# Designing a minibinder for an Aeromonas HTH domain protein

Target, an HTH domain protein from Aeromonas: MLCSQTIKMGSKEVSLLKYLAKNSGYVISKTELLHHVWPEQNVHENTVLVTLSGIRKIFRKAGLDCRCIVTIAKFGYIFYPRRGGVQ

Starting minibinder: MYILLSGDGLIDENGNEVYLLIIVPADSKEEAIEEAKKEIEKQSDKYSKDNIEYAKEHLELLAIQ

Here is the predicted structure of the unmutated complex.
Amino acid sequence: MLCSQTIKMGSKEVSLLKYLAKNSGYVISKTELLHHVWPEQNVHENTVLVTLSGIRKIFRKAGLDCRCIVTIAKFGYIFYPRRGGVQ
Amino acid sequence: MYILLSGDGLIDENGNEVYLLIIVPADSKEEAIEEAKKEIEKQSDKYSKDNIEYAKEHLELLAIQ
Repeated sequence: MLCSQTIKMGSKEVSLLKYLAKNSGYVISKTELLHHVWPEQNVHENTVLVTLSGIRKIFRKAGLDCRCIVTIAKFGYIFYPRRGGVQ
Repeated sequence: MYILLSGDGLIDENGNEVYLLIIVPADSKEEAIEEAKKEIEKQSDKYSKDNIEYAKEHLELLAIQ
């Protein structure tokens, strides 16, 4: 049984998610995410991790597979919108 | 499931700017957009008419799961 849902998100969560989704399939570094989502802002290095945690929580609450956002240790993050597959 | 975002921030009852993440079952992008517009319209009692109309006209597809 599939149901429609609507969930509120904050502007930074949206900006981060949109950037990852736009670059689906490519590993995006923390530095690149900081530059594009928090331009010309002096934010803590952990800001990307905190924001991603919020997005993953939203996906879990919605019943979506939050593994579509994968941490690649030492390199960054990658978005795979389909379950387990690329294209 | 199609995952979409409203195109512009909405102003909630606390004065905060929020976006809507919309998740709908559909068989095509076009169908998903129409279903998402219906979901946004259900929010019409919480947001201004202008906010609702802008969101409906500027939906963005993020992903399919």

All structures here are modelled, and every effect on binding is a prediction drawn from them, not a measurement.

1. In the binder's third strand, Leu21 forms a backbone hydrogen bond with target Ile7 and touches Met9. In its fourth, Leu62 rests against target helix residues Leu17 and Lys18. Where does changing leucine 21 to glutamine and leucine 62 to isoleucine land relative to the starting sequence? Prediction: Far below it, so the start remains the working design. No reliable bound arrangement emerges. Polar glutamine may suit the nonpolar surface around Met9 poorly, though neither substitution is tested alone.

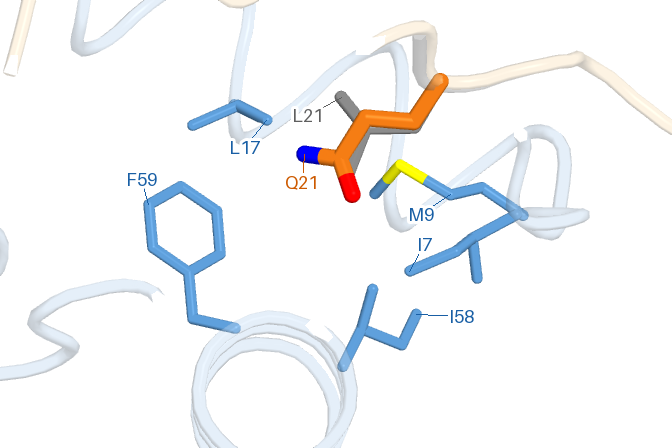
Leucine 21 to glutamine near target Ile7, Met9 and Phe59, with the old side chain gray, the new one orange and target residues blue. Each close-up shows one of several predicted models, with close polar atoms joined by dashes; some don't hold up in repeat predictions, and the text doesn't count them.

2. Beside binder Leu62 and its helix contacts, Ala63 meets target Phe79 and Pro81. Does changing leucine 62 to methionine and alanine 63 to valine disrupt association with the target? Prediction: Yes, association weakens. Met62 keeps target Leu17 but loses Lys18, Val63 only grazes Phe79, and binder Gln65 lets go of target Leu64 and Asp65. The new shapes probably unseat the end of the strand.

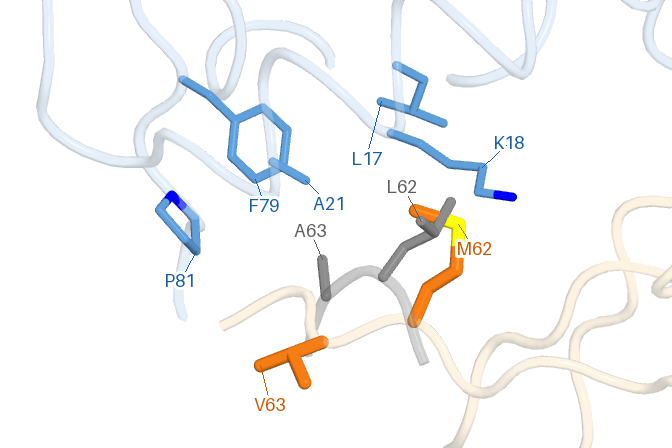
Leucine 62 to methionine and alanine 63 to valine, with target Leu17, Lys18, Phe79 and Pro81.

3. Along the binder's third strand, Val18 brushes target Lys8 and Met9, Tyr19 pairs with Met9's backbone while touching Ser11 and Val14, and Leu21 pairs with Ile7. Would valine 18 to tyrosine, tyrosine 19 to glutamine and leucine 21 to isoleucine compromise the binder's hold? Prediction: Unlikely; it probably stays the same, and the working design stands. Tyr18 leans on target Lys8, Gln19 loses Ser11, and both backbone bonds survive. Isoleucine appears to supply the nonpolar contact that leucine did.

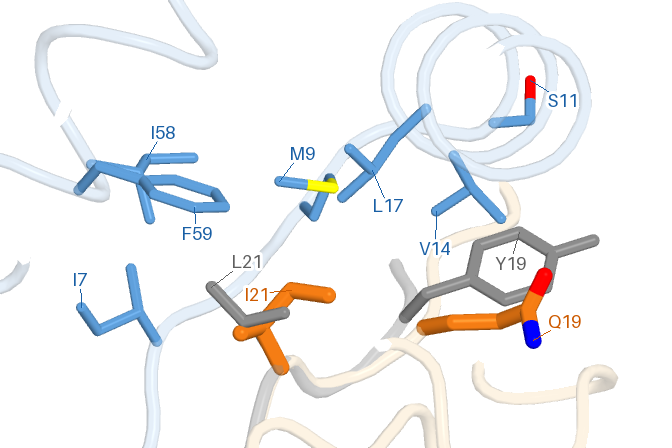
Leucine 21 to isoleucine and tyrosine 19 to glutamine, with target Ile7, Met9, Ser11 and Val14.

4. Binder Tyr19 covers target Ser11 and Val14, Leu62 meets Leu17 and Lys18, and the terminal Gln65 touches target Leu64 and bonds to Asp65's backbone. Where do tyrosine 19 to valine, leucine 62 to phenylalanine and glutamine 65 to phenylalanine land relative to the working design? Prediction: On par, and they are not kept. Val19 retains its backbone bond, Phe62 trades target Lys18 for Ala21, and Phe65 holds only Leu64. Gains elsewhere, including a salt bridge from binder Asp12 to target Lys8, may offset the losses.

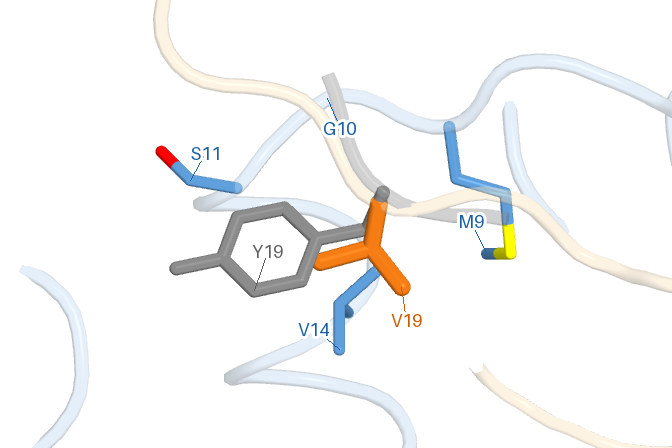
Tyrosine 19 to valine, with target Met9, Ser11 and Val14.

5. Binder Ile23 continues the strand pairing at target Gln5 and touches Leu64, while Tyr19 lies over target Ser11 and Val14. Do tyrosine 19 to phenylalanine and isoleucine 23 to glutamine disrupt association? Prediction: Yes, it is weakened. Phe19 reproduces tyrosine's contacts. Gln23 keeps its pairing and adds contact with target Gln5, but binder Gln65 loses target Leu64. A long, flexible polar side chain at 23 seems the likelier liability.

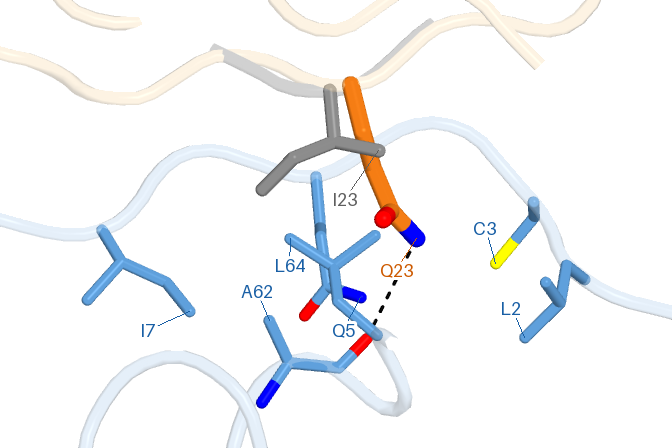
Isoleucine 23 to glutamine, with target Gln5, Ile7 and Leu64.

6. Binder Glu60, in the fourth strand, forms a salt bridge with target Lys18, while Ile23 and Gln65 both touch target Leu64. Would isoleucine 23 to glutamate, glutamate 60 to tryptophan and glutamine 65 to arginine compromise the hold? Prediction: Yes, it likely loosens. The binder shifts: Glu23 pairs with target Cys3 instead of Gln5, and Tyr19 loses its bond to Met9. Trp60 touches Lys18 without pairing its charge, and Arg65 makes only glancing contacts. Placing a charge beside nonpolar Leu64 may contribute to the slip.

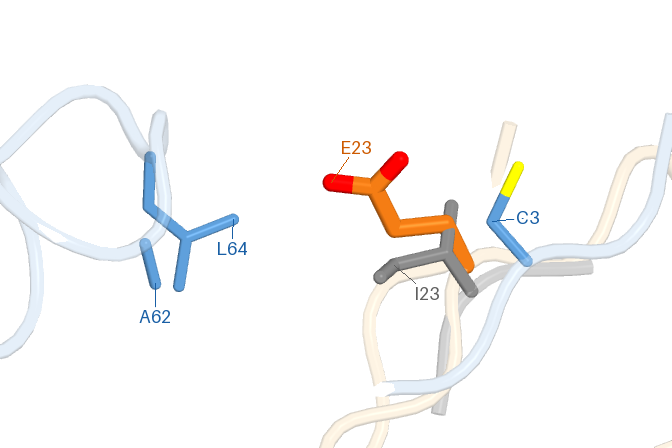
Isoleucine 23 to glutamate near target Cys3, Ala62 and Leu64, with the old binder overlaid on the new pose.

7. Binder Ile22 skims target Gln5 and Thr6. In the binder's loops, Pro25 rests on target Leu2 and Ser4, and Tyr47 grazes Lys8. Where does a design with isoleucine 22 to serine, proline 25 to phenylalanine and tyrosine 47 to tryptophan land? Prediction: Below the working design. Ser22 and the Phe25 backbone bond to target Thr6 and Ser4, respectively, and Trp47 meets Lys8. However, binder Gln65 loses target Leu64 and Asp65, which may outweigh those gains.

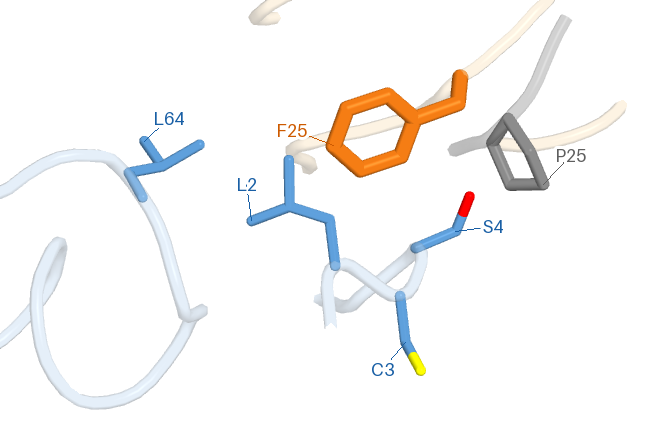
Proline 25 to phenylalanine, with target Leu2, Cys3 and Ser4.

8. Binder Pro25 contacts target Leu2 and Ser4, and Leu62 contacts target Leu17 and Lys18. Do proline 25 to leucine and leucine 62 to glutamine disrupt association? Prediction: Yes, severely. The complex is too uncertain to yield contacts. Losing proline's rigidity, setting a polar amide against Leu17, or both could be responsible.

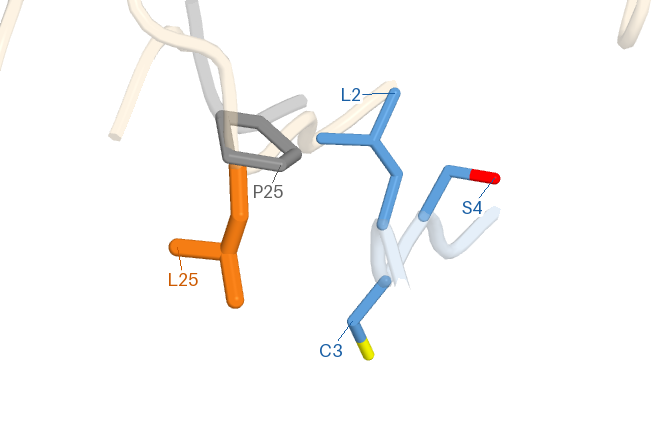
Proline 25 to leucine, with target Leu2, Cys3 and Ser4.

9. Binder Asp8 sits in a loop without lasting target contact, while Ile23 pairs with target Gln5 and touches Leu64. Would aspartate 8 to histidine and isoleucine 23 to threonine compromise the hold? Prediction: Unlikely; it would probably tighten, and this becomes the working design. Thr23 preserves both contacts and adds a hydrogen bond to Gln5's backbone. Threonine branches near the backbone like isoleucine, a shape that suits strands, and also offers a hydroxyl. That plausibly explains the gain, although His8, still without a steady partner, may contribute.

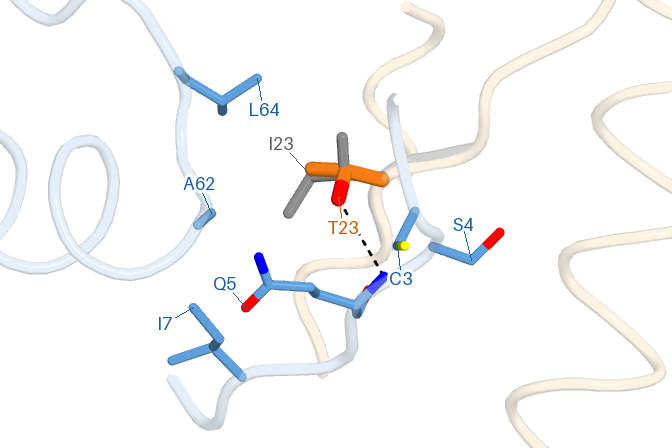
Isoleucine 23 to threonine, with target Ser4, Gln5 and Leu64.

10. Binder Leu20 lies against target Thr6, and Leu21 against Met9. Where do leucine 20 to histidine and leucine 21 to arginine land relative to the new working design? Prediction: Far below it, with no dependable placement on the target. Burying arginine's charge in a nonpolar patch would be costly, and histidine may add to the damage.

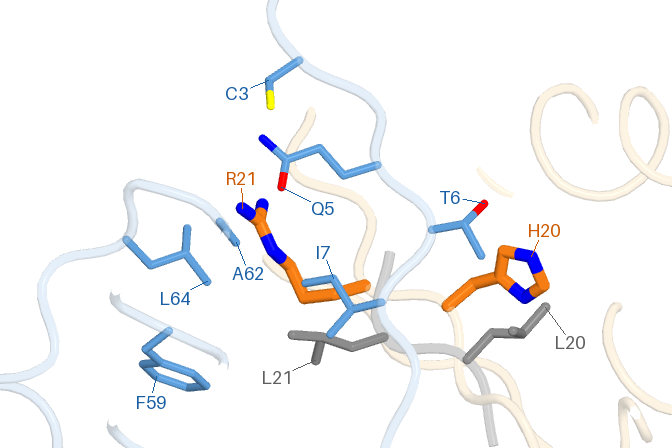
Leucine 21 to arginine and leucine 20 to histidine, with target Thr6, Ile7 and Phe59.

11. Leu5, in the binder's first strand, touches target Val14 and Lys18, while Leu21 meets Ile7 and Met9. Do leucine 5 to arginine and leucine 21 to threonine disrupt association? Prediction: Yes, drastically, and no convincing complex forms. Arginine could be repelled by target Lys18, and threonine may offer too little nonpolar surface at 21.

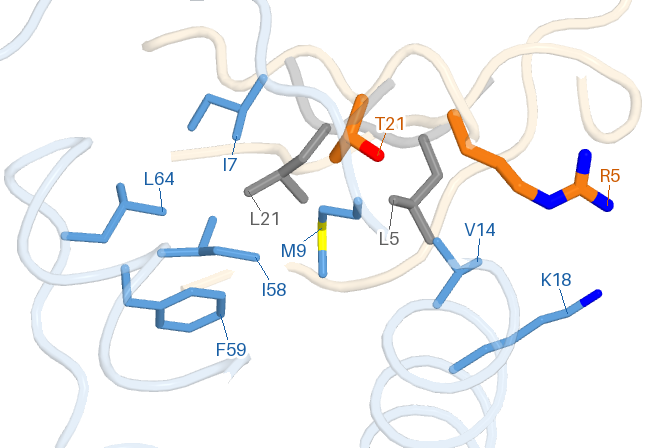
Leucine 21 to threonine and leucine 5 to arginine, with target Met9, Val14 and Lys18.

12. Binder Leu5 and Leu62 share one target helix, the first touching Val14 and Lys18, the second now Leu17, Lys18 and Ala21. Would leucine 5 to valine and leucine 62 to isoleucine compromise the hold? Prediction: Unlikely; a tighter hold is expected, and both substitutions are carried forward. Ile62 keeps the same partners and Val5 keeps only Lys18, so the contacts do not explain the gain. Both residues favor strands and may steady the sheet. Isoleucine's acceptance here also points to Gln21 as the problem in design 1.

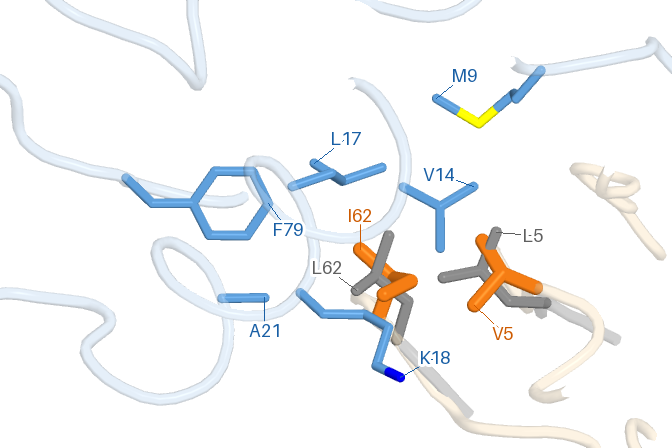
Leucine 62 to isoleucine and leucine 5 to valine, with target Val14, Leu17, Lys18 and Ala21.

13. Binder Ile3, in the first strand, nestles against target Phe59 and Leu64, while Ile62 covers target Leu17, Lys18 and Ala21. Where does a design with isoleucine 3 to leucine and isoleucine 62 to arginine land? Prediction: Far below the working design, without a trustworthy bound structure. Arginine is the stronger suspect, bringing positive charge to a largely nonpolar site beside Lys18, but the altered shape at 3 may matter too.

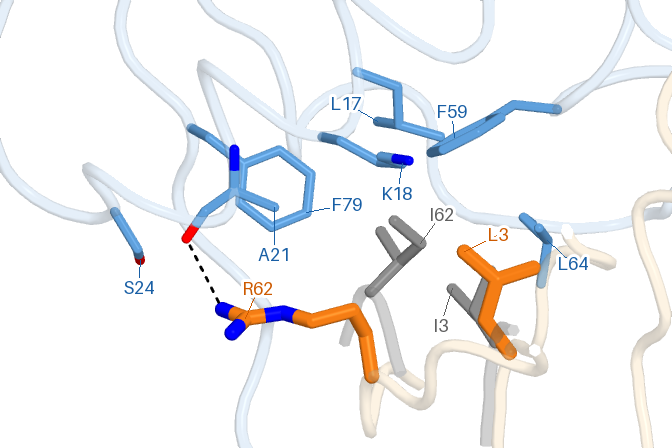
Isoleucine 62 to arginine and isoleucine 3 to leucine, with target Leu17, Lys18, Phe59 and Leu64.

14. Binder Met1 touches target Leu2, Glu39 in the binder's first helix meets Ser4, and Ala63 meets Phe79. Do methionine 1 to isoleucine, glutamate 39 to aspartate and alanine 63 to glycine disrupt association? Prediction: Yes, greatly. Asp39 hydrogen-bonds to target Ser4, but Ile1 only brushes Leu64 and Gly63 only brushes Pro81. The lost contacts with Leu2 and Phe79, along with glycine's flexibility in a strand, are plausible causes.

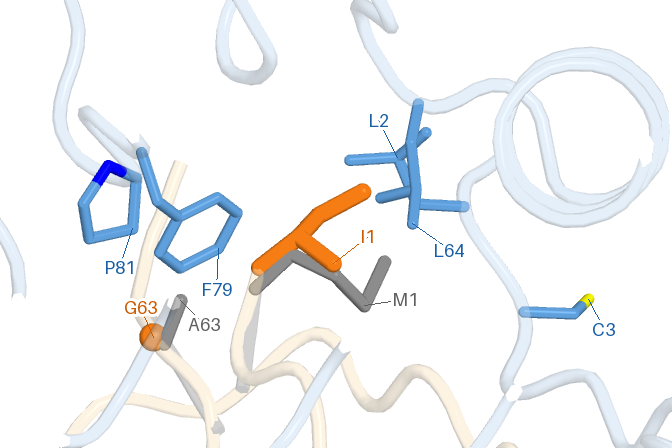
Methionine 1 to isoleucine and alanine 63 to glycine, with target Leu2, Leu64, Phe79 and Pro81.

15. Binder Tyr19 touches target Met9, Ser11 and Val14, and Gln65 bonds to the backbone of target Asp65. Would tyrosine 19 to phenylalanine and glutamine 65 to methionine compromise the hold? Prediction: Unlikely; it probably stays level, and neither is adopted. Phe19 keeps every contact, suggesting that the hydroxyl is dispensable. Met65 gives up the hydrogen bond but lies against target Leu64, Asp65 and Cys68, apparently an even trade.

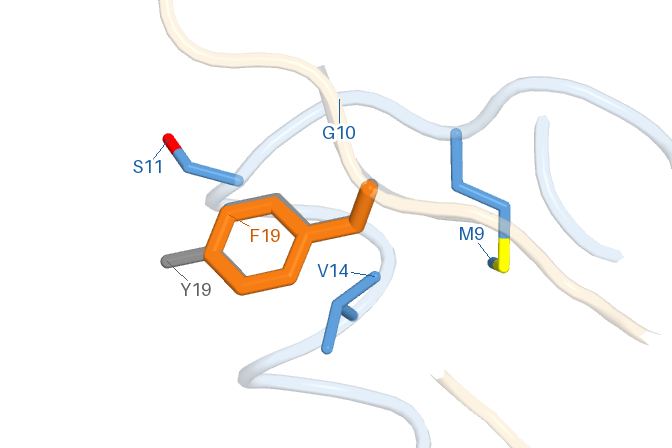
Tyrosine 19 to phenylalanine, with target Met9, Ser11 and Val14.

16. Binder Tyr19 still covers target Met9, Ser11 and Val14, and Tyr47 skims Lys8. Where do tyrosine 19 to glutamate and tyrosine 47 to asparagine land? Prediction: On par with the working design, which stays. Glu19 retains the backbone bond to Met9, Asn47 has no lasting contact, and binder Glu13 gains a salt bridge with target Lys8. Position 19 seems to contribute mainly through its backbone.

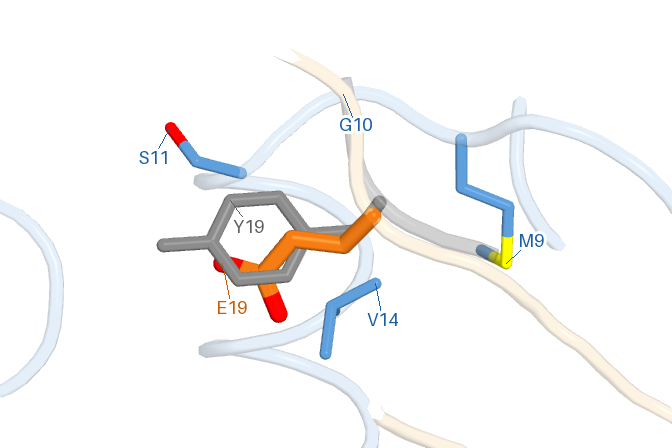
Tyrosine 19 to glutamate, with target Met9, Ser11 and Val14.

17. Binder Leu20 rests on target Thr6, Ile22 grazes Gln5 and Thr6, and Tyr47 grazes Lys8. Do leucine 20 to serine, isoleucine 22 to alanine and tyrosine 47 to tryptophan disrupt association? Prediction: Yes, severely, leaving no credible docked arrangement. These modest contacts hardly explain so large a loss. Shrinking two nonpolar side chains may undermine the binder's own support for its pairing strand.

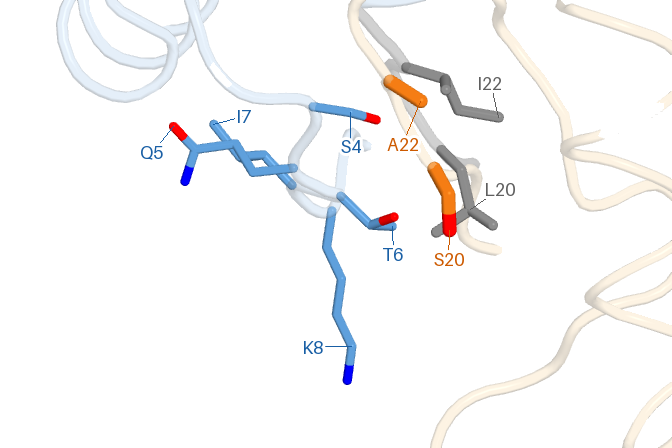
Leucine 20 to serine and isoleucine 22 to alanine, with target Gln5, Thr6 and Lys8.

18. Binder Ser6, in the first strand, and Asp50, in the second helix, lack steady target contacts, while Ile64 skims target Pro81, Arg82 and Arg83. Would serine 6 to threonine, aspartate 50 to lysine and isoleucine 64 to valine compromise the hold? Prediction: Unlikely; it would probably tighten, and all three are kept. Thr6 brushes target Val14, Val64 brushes Pro81 and Arg82, and Lys50 finds no steady partner. Elsewhere, target Lys8 gains a salt bridge with binder Asp12 and contact with Leu20, so the benefit may be indirect.

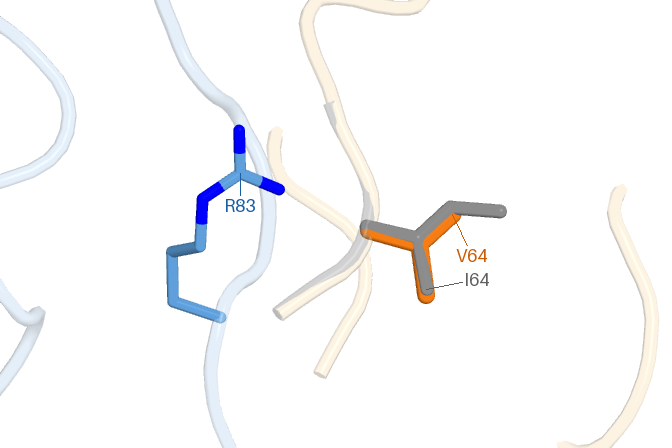
Isoleucine 64 to valine, with target Arg83.

The best design overall is design 18, which also carries the substitutions of designs 9 and 12 and is predicted to bind far better than the start.

Final sequence: MYILVTGHGLIDENGNEVYLLITVPADSKEEAIEEAKKEIEKQSDKYSKKNIEYAKEHLELIAVQ

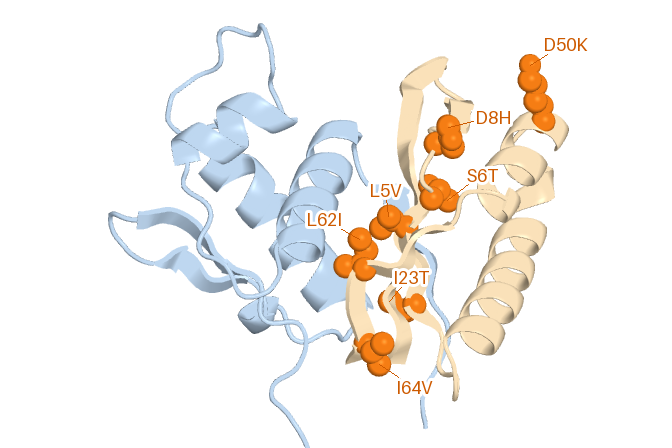
The final complex, with the target pale blue, the binder pale orange and side chains that differ from the start as orange spheres.

For this target, the predictions favor a binder strand whose positions 19, 21 and 23 pair with the backbone of target Met9, Ile7 and Gln5. Position 19 tolerates aromatic, branched, polar and acidic side chains. Position 21, facing target Met9, Ile58 and Phe59, favors leucine or isoleucine. At 23, the best designs carry threonine, while those with glutamine or glutamate fare worse.

The predictions also favor branched nonpolar side chains beside that strand: binder Ile3 against target Phe59 and Leu64, and Val5 and Ile62 along the target helix from Val14 to Ala21. Around the rim, binder Asp12 and Glu13 pair with target Lys8, Glu60 pairs with Lys18, and Met1, Pro25 and Ala63 supply edge contacts.

Because substitutions always come in groups, individual preferences remain inferences. They argue against polar or charged residues at binder positions 21 and 62, shrinking 20 and 22, replacing Pro25 or Ala63, and changes that pull residue 65 away from the target.